The target was a CIA30 family protein from Flavobacteriales.

Target sequence: MIFSANAEENKNWSIVNDGVMGGLSKGYLESTANYMLFKGSVSTANYGGFTSAVLRFNPISVEPKQKVQLKLKGDGRSFQFRVKADSRESYSYITSFETNGDWQTITLPLSSFYPSFRGRTLQRPNFNHDILSEVTILIANKKNEDFELLISEISTVD

Starting minibinder sequence: QLRREFRREMAELAEEYMDEAIELAQIVQRFQQGDDDAEDEWREFAREAGGGYDEDYDFDDNFAEQVERVKRRIRRRMRRDQQDIYRRYFHQ

Backbone model:
């Protein structure tokens, strides 16, 4: 189990906005007993265009054939799910998922996460590590929009 | 056909820029939170950001100034790459 929504675990999420680049996007986190709410606005002004919620945790063991399972309710928008194996490694591994306005169980094979390093596409394999230590949910759809995503659970499954 | 290829290349460049900006934002947050590993990660990122390894990057400036230099390098590289794409398709 990576995340199960409750008052204590909801506080472990943090927001990362595009403000470092001068961007104007703003994400917010709101805690409830049954889900963590990630909401806000995305602005493409000033070379911006993203906001994200980041969760760091003590490393867990995984196998590349496993999958990440999300229990969430989105608003019909697309989001990225990003993972890091070890906080000391610079590589992020990325996939995207769609939401449909209802509660969904979404399954993302770890082997489908493609690598990113310093913003560059690499000639490297997709995720093939045996640990996870960080996940990020990110919205960056290249348009101005308001968004809302309710997250109840993130886990690894076979 | 040439216009579709041009637009595809421009879109791919925009995605690479966005991914680098996201990585910058995440490293900066870890550094500001006092993560012990963040300094080494920041130094490696700062030397490589915006293409071309900068052996002489000045880490003596305060962190905010270092971040501004990295931001400018990323933007300058993007503008240069945009110009290179234009030149290939329009012979400028």
């Amino acid at each position: 189990m990576i995340f199960s929504a409750n008052a204590e675990e909801n506080k472990n999420w943090s927001i990362v906005n595009d403000g470092v680049m001068g961007g104007l996007s703003k994400g917010y986190l709101e805690s409830t007993a049954n889900y963590m709410l990630f909401k806000g606005s995305v602005s493409t002004a000033n070379y911006g265009g993203f906001t994200s919620a980041v969760l760091r945790f003590n490393p867990i063991s995984v196998e590349p054939k496993q999958k990440v399972q999300l229990k969430l309710k989105g608003d019909g928008r697309s989001f990225q799910f990003r993972v890091k194996a070890d906080s000391r490694e610079s590589y992020s591994y990325i996939t995207s998922f769609e939401t449909n306005g209802d509660w969904q169980t979404i399954t993302l094979p770890l082997s489908s996460f493609y690598p990113s390093f310093r913003g560059r596409t690499l000639q490297r394999p997709n995720f093939n590590h045996d640990i996870l230590s960080e996940v990020t949910i990110l919205i960056a759809n290249k348009k101005n929009e308001d968004f809302e995503l309710l997250i109840s659970e993130i886990s690894t499954v076979d | 056909q040439l216009r579709r290829e041009f637009r595809r290349e421009m879109a791919e460049l925009a995605e690479e820029y966005m991914d680098e900006a996201i990585e910058l934002a995440q490293i900066v947050q870890r550094f500001q939170q006092g993560d012990d590993d963040a300094e080494d990660e920041w130094r490696e990122f700062a030397r490589e950001a915006g293409g071309g390894y900068d052996e002489d990057y000045d880490f003596d400036d305060n962190f905010a100034e270092q971040v501004e230099r990295v931001k400018r390098r990323i933007r300058r590289r993007m503008r240069r790459d945009q110009q290179d794409i234009y030149r290939r398709y329009f012979h400028q």

All structures, and all gains, losses and neutral effects on binding, were computational estimates rather than measurements.

Trial 1 introduced p.Ala21Lys into the starting design, which served as the parent sequence (the best design so far). Ala21, in binder helix 1, lay against target Met21. Carrying this swap, the binder was predicted to attach about as firmly as before. Lysine kept that contact and hydrogen-bonded to the backbone of target Tyr47, but binder Tyr17 lost its packing against both residues, perhaps offsetting the gain.

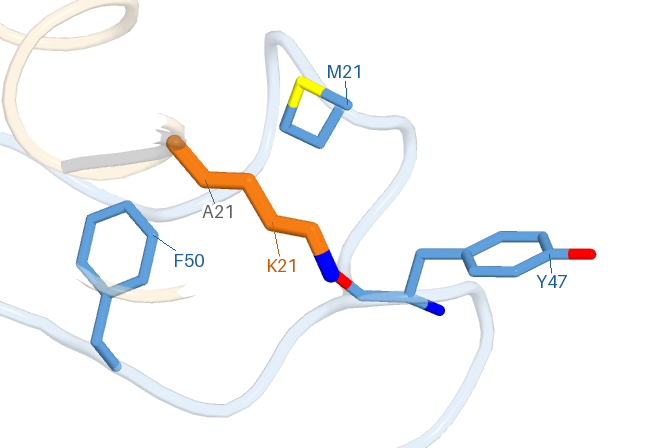
The p.Ala21Lys swap with target Met21, Tyr47 and Phe50; in close-ups, the old side chain is gray, the new one orange and target residues blue. Each close-up shows one of several predicted models, with close polar atoms joined by dashes; the text goes by what most predictions agree on, which may be fewer bonds.

Trial 2 tested p.Glu16Gln in helix 1, where the glutamate only grazed target Gly119. The computed call was no appreciable difference. Glutamine made the same marginal contact, suggesting that the negative charge contributed little.

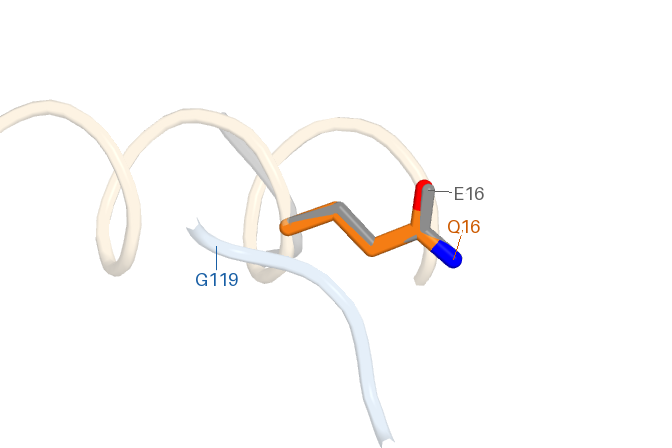
The p.Glu16Gln swap with target Gly119.

Trial 3 made the swap p.Val28Leu at a helix 1 residue resting on target Val20. Relative to the parent sequence, predicted binding was impaired. Leucine still met Val20, but binder Gln29 lost its hydrogen bond to target Arg56, and binder Tyr17 its packing. The longer side chain may have nudged the helix out of position.

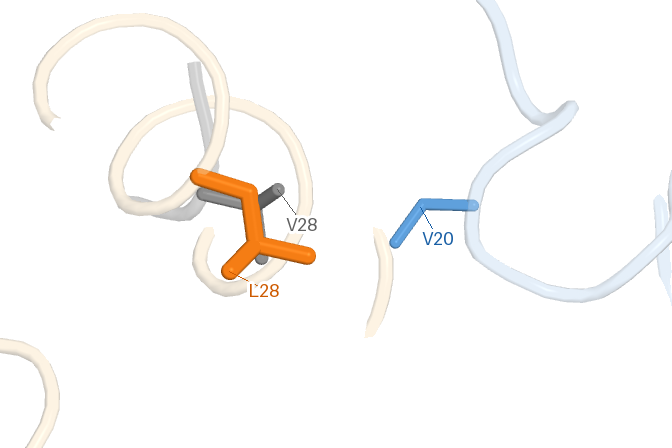
The p.Val28Leu swap with target Val20.

Trial 4 combined p.Met18Arg in helix 1 with p.Arg79Ala in helix 3. The methionine had lain across target Gly49 and Phe50, while the arginine brushed target Tyr47. Modelled binding deteriorated. Binder Arg18 retained Gly49 but lost Phe50, and Ala79 made no stable contact. Placing a charge beside a hydrophobic patch was a plausible cost, although neither swap was tested alone.

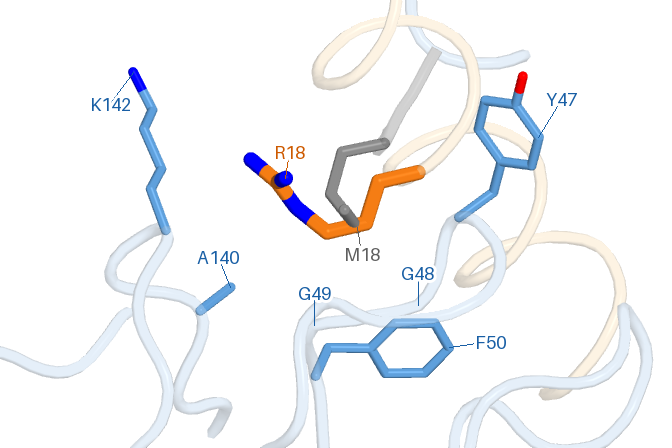
The p.Met18Arg swap with target Tyr47, Gly48, Gly49, Phe50 and Lys142.

Trial 5 revisited the alanine adjoining target Met21 with p.Ala21Leu. The binder was expected to hold the target with roughly equal firmness. Leucine preserved the contact, while binder Tyr17 lost its own with Met21. As with lysine, the position appeared to accept a larger side chain without profiting from it.

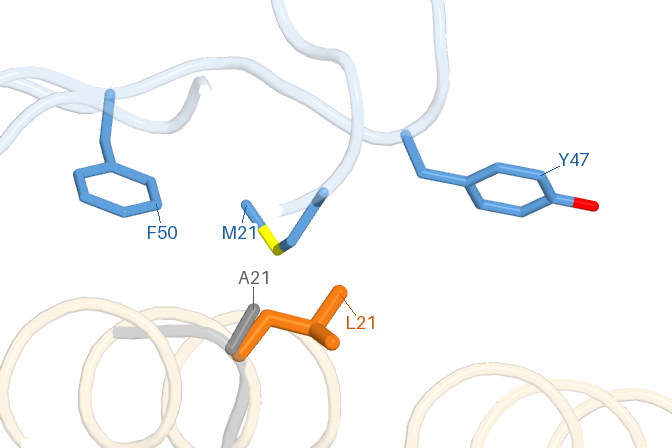
The p.Ala21Leu swap with target Met21, Tyr47 and Phe50.

Trial 6 examined p.Ala25Leu, at a helix 1 alanine set against target Phe50. The computed call was far worse. The variant could not be placed reliably on the target, so no new contacts could be assigned. Most likely the helix approached too closely here to accommodate leucine.

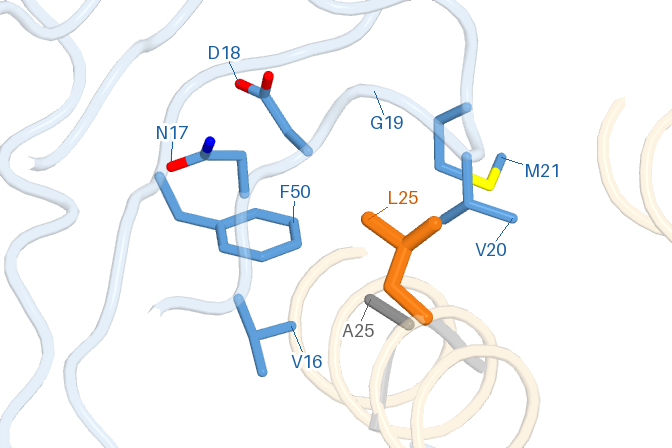
The p.Ala25Leu variant superimposed on the parent pose, with target Val16, Val20, Met21 and Phe50.

Trial 7 reversed a charge in helix 3 with p.Arg79Glu, where the arginine had only skimmed target Tyr47. Compared with the parent sequence, the variant was improved in predicted binding. Glu79 hydrogen-bonded to Tyr47, and binder Glu23 gained a salt bridge to target Arg118. That bridge had also appeared in neutral trials 1 and 2, so the likelier explanation was the carboxylate's suitability as an acceptor for the tyrosine hydroxyl. This variant became the parent sequence.

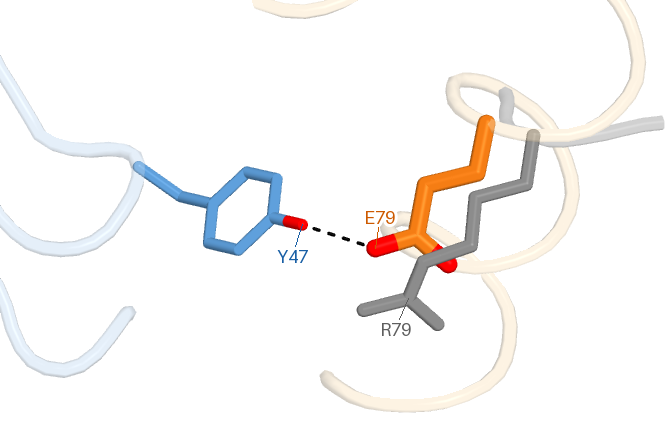
The p.Arg79Glu swap with target Tyr47.

Trial 8 paired p.Ala25Met with p.Arg75Phe. The alanine had faced target Phe50; the helix 3 arginine had lain along target Met21 and Tyr47, hydrogen-bonding to the backbones of target Met21 and Asn46. Predicted binding deteriorated sharply. Binder Met25 contacted target Val16 and Val20 instead of Phe50, while Phe75 kept the packing but could not supply the hydrogen bonds. Crowding at position 25 would agree with trial 6, though either swap could have contributed.

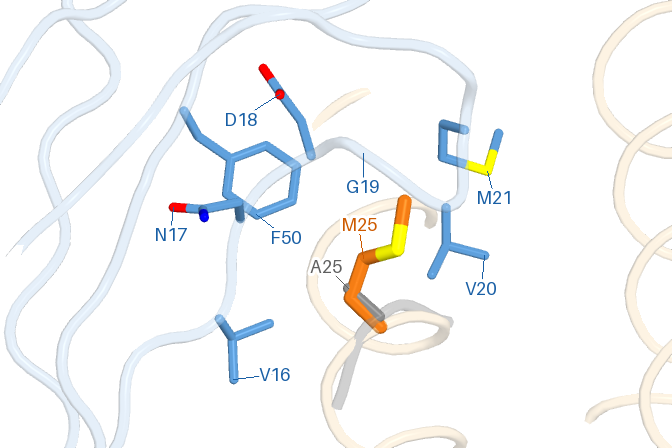
The p.Ala25Met swap with target Val16, Val20, Met21 and Phe50.

Trial 9 combined p.Ala21Val and p.Gln29Tyr in helix 1. The alanine had touched target Met21; the glutamine had rested on target Val16 and hydrogen-bonded to target Ser14, Arg56 and the Ile15 backbone. Carrying both, the binder was predicted to attach less firmly. Valine kept its contact, and tyrosine retained Ser14 and Val16 but lost the bonds to Ile15 and Arg56. Loss of the amide, both a donor and an acceptor, may have been responsible, although β-branched valine also suits helices poorly.

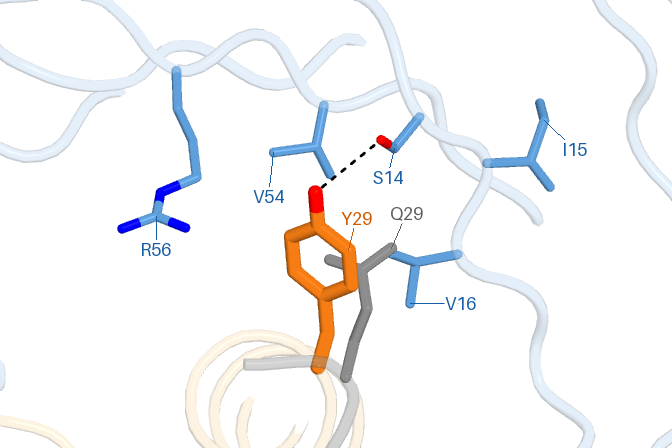
The p.Gln29Tyr swap with target Ser14, Ile15, Val16, Val54 and Arg56.

Trial 10 introduced p.Lys71Pro in helix 3, where the lysine leaned on target Met21. The computed call was essentially no difference. Proline contacted target Val20 and Met21, and binder Ile74 also reached Met21. Hydrogen bonds lost by binder Gln29 and Arg75 may have cancelled the added nonpolar contact.

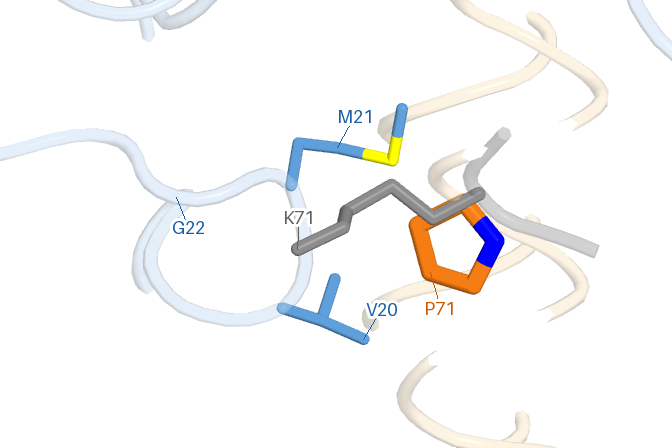
The p.Lys71Pro swap with target Val20, Met21 and Gly22.

Trial 11 joined p.Glu48Ala in helix 2 with p.Gly52Ala in a loop. The glutamate had formed a salt bridge with target Arg118, and the glycine had no persistent target contact. Against the parent sequence, modelled binding was impaired. Binder Ala48 still touched Arg118 and hydrogen-bonded to it through its own backbone, but the salt bridges from positions 48 and 23 disappeared. Poorer charge pairing was a likely cause, though Ala52, still clear of the target, might have strained the loop.

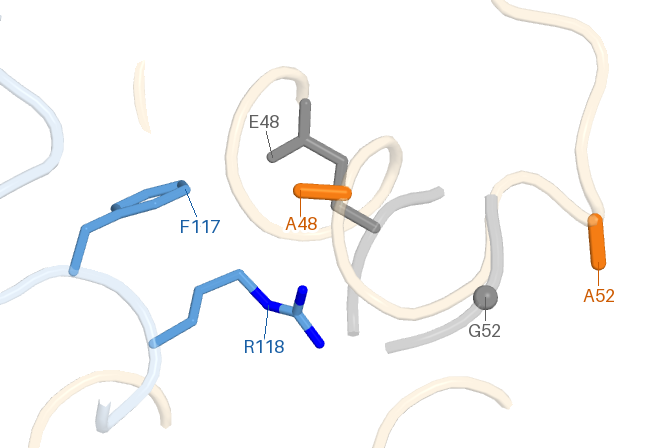
The p.Glu48Ala and p.Gly52Ala swaps with target Phe117 and Arg118.

Trial 12 applied p.Ile22Ala to a helix 1 residue nestled among target Phe50, Arg82 and Leu138. Predicted binding deteriorated. Alanine reached only Phe50, probably leaving a hydrophobic hollow underfilled, and new polar contacts from binder Asp19 and Glu20 apparently did not compensate.

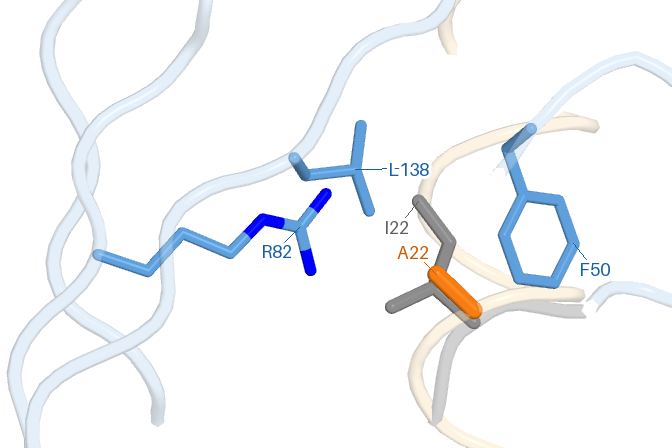
The p.Ile22Ala swap with target Phe50, Arg82 and Leu138.

Trial 13 combined p.Glu23Gln and p.Gln26Ser in helix 1. The glutamate had engaged target Arg118 through packing, a salt bridge and a bond to its backbone; the glutamine had hydrogen-bonded to target Thr136. The binder was expected to attach far less firmly. Binder Gln23 bonded to the backbones of target Ser90 and Arg118 and met target Phe117, but lacked the charge for a salt bridge. Ser26 lost Thr136 and scarcely reached target Val16. Both reduced charge and shorter reach may have mattered.

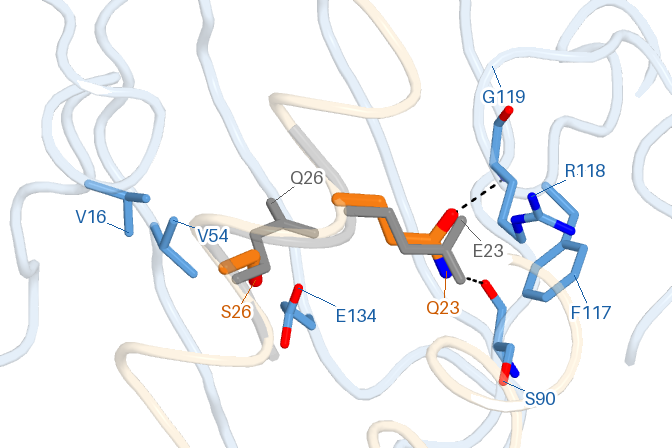
The p.Glu23Gln and p.Gln26Ser swaps with target Val16, Ser90, Phe117 and Arg118.

Trial 14 paired p.Glu16Met with p.Leu24Phe, both in helix 1. In the parent sequence, the glutamate lay against target Gly119 and the leucine against target Val20. The computed call was better. Binder Met16 extended to target Arg120, and Phe24 covered both target Val20 and Met21. Binder Lys71 and Ile74 also gained contacts with this pair, while binder Tyr17 lost its interactions with target Met21 and Tyr47. Broader nonpolar burial probably helped, though neither swap was isolated. Both were carried into the new parent sequence.

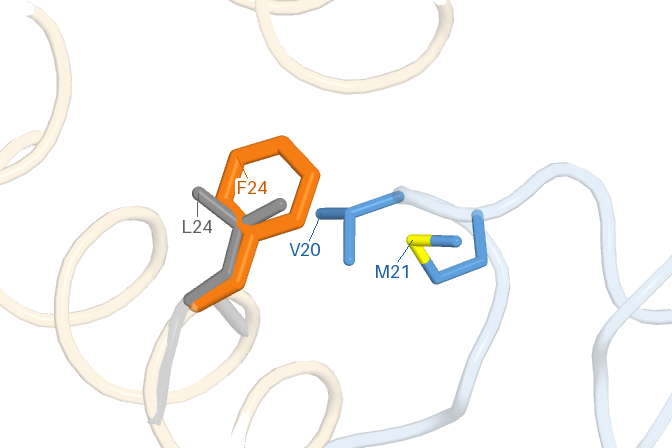
The p.Leu24Phe swap with target Val20 and Met21.

Trial 15 tested p.Lys71Arg, at the helix 3 lysine now touching target Val20 and Met21. Relative to the parent sequence, predicted binding was largely unchanged. Arginine kept Met21 and exchanged packing against Val20 for a hydrogen bond to its backbone. Together with the proline result, this suggested a permissive position.

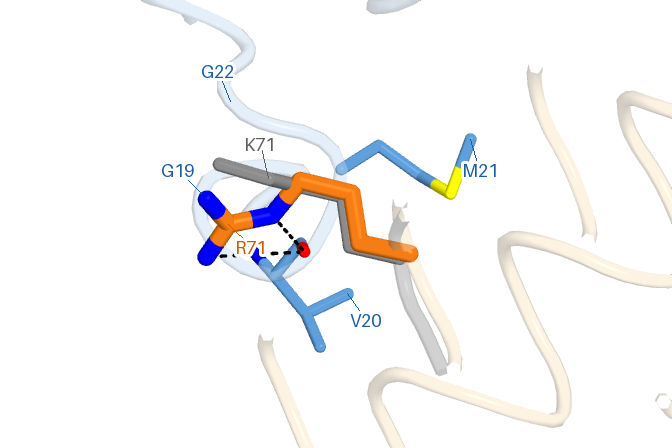
The p.Lys71Arg swap with target Gly19, Val20, Met21 and Gly22.

Trial 16 combined p.Met16Arg with p.Asp37Ser. The methionine had rested on target Gly119 and Arg120, and the helix 2 aspartate had formed a salt bridge with target Arg88. Modelled binding held about steady. Binder Arg16 made only glancing contact with Gly119, and Ser37 touched Arg88 without the bridge. Both lost interactions therefore seemed dispensable, hinting, without proving, that binder Phe24 mattered more in trial 14.

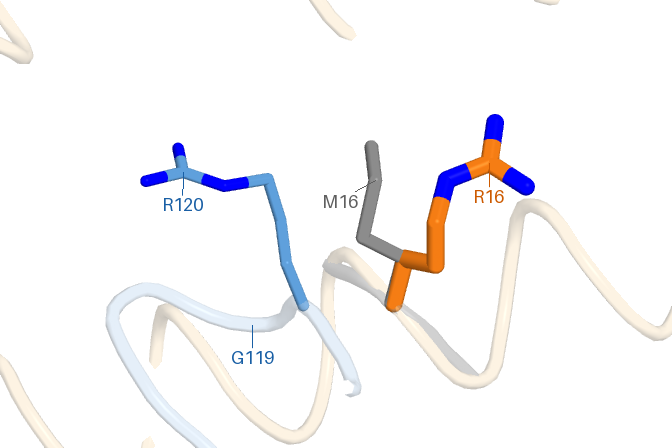
The p.Met16Arg swap with target Gly119 and Arg120.

The best design overall was that of trial 14, which carried p.Glu16Met, p.Leu24Phe and p.Arg79Glu. It had a confidently modelled interface and was predicted to bind better than the starting design.

Final sequence: QLRREFRREMAELAEMYMDEAIEFAQIVQRFQQGDDDAEDEWREFAREAGGGYDEDYDFDDNFAEQVERVKRRIRRRMERDQQDIYRRYFHQ

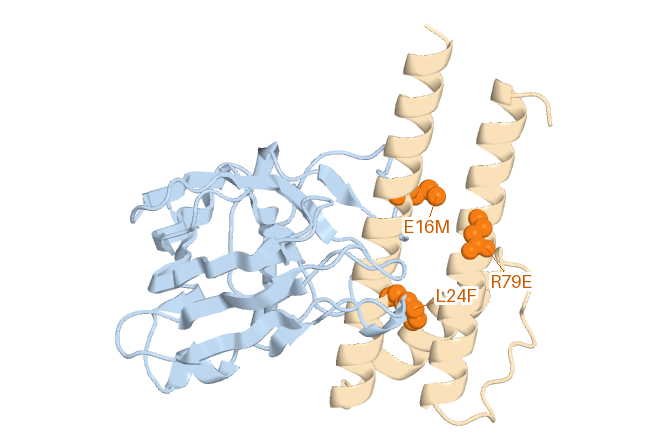
The whole final complex, with the target pale blue, the binder pale orange and side chains differing from the start as orange spheres.

Overall, the predictions favored a binder whose helix 1 fitted closely against the target's hydrophobic surface. This called for a small residue at binder position 25 against target Phe50, isoleucine at 22 reaching target Leu138, and valine rather than leucine at 28 beside target Val20. Paired swaps also supported methionine at 18 near target Phe50 and an aromatic ring at 24 over target Val20 and Met21.

Around this core, the predictions favored a hydrogen-bond acceptor at binder position 79 for target Tyr47. On the less direct evidence of paired swaps, they also favored glutamates at 23 and 48 for target Arg118, glutamines at 26 and 29 for target Thr136 and Arg56, and arginine at 75 for the target backbone. Binder positions 16, 21, 37 and 71 appeared more tolerant. The changes to avoid were added bulk at 25 or 28, truncation at 22, and probably a charge at 18 or removal of the polar groups surrounding the core.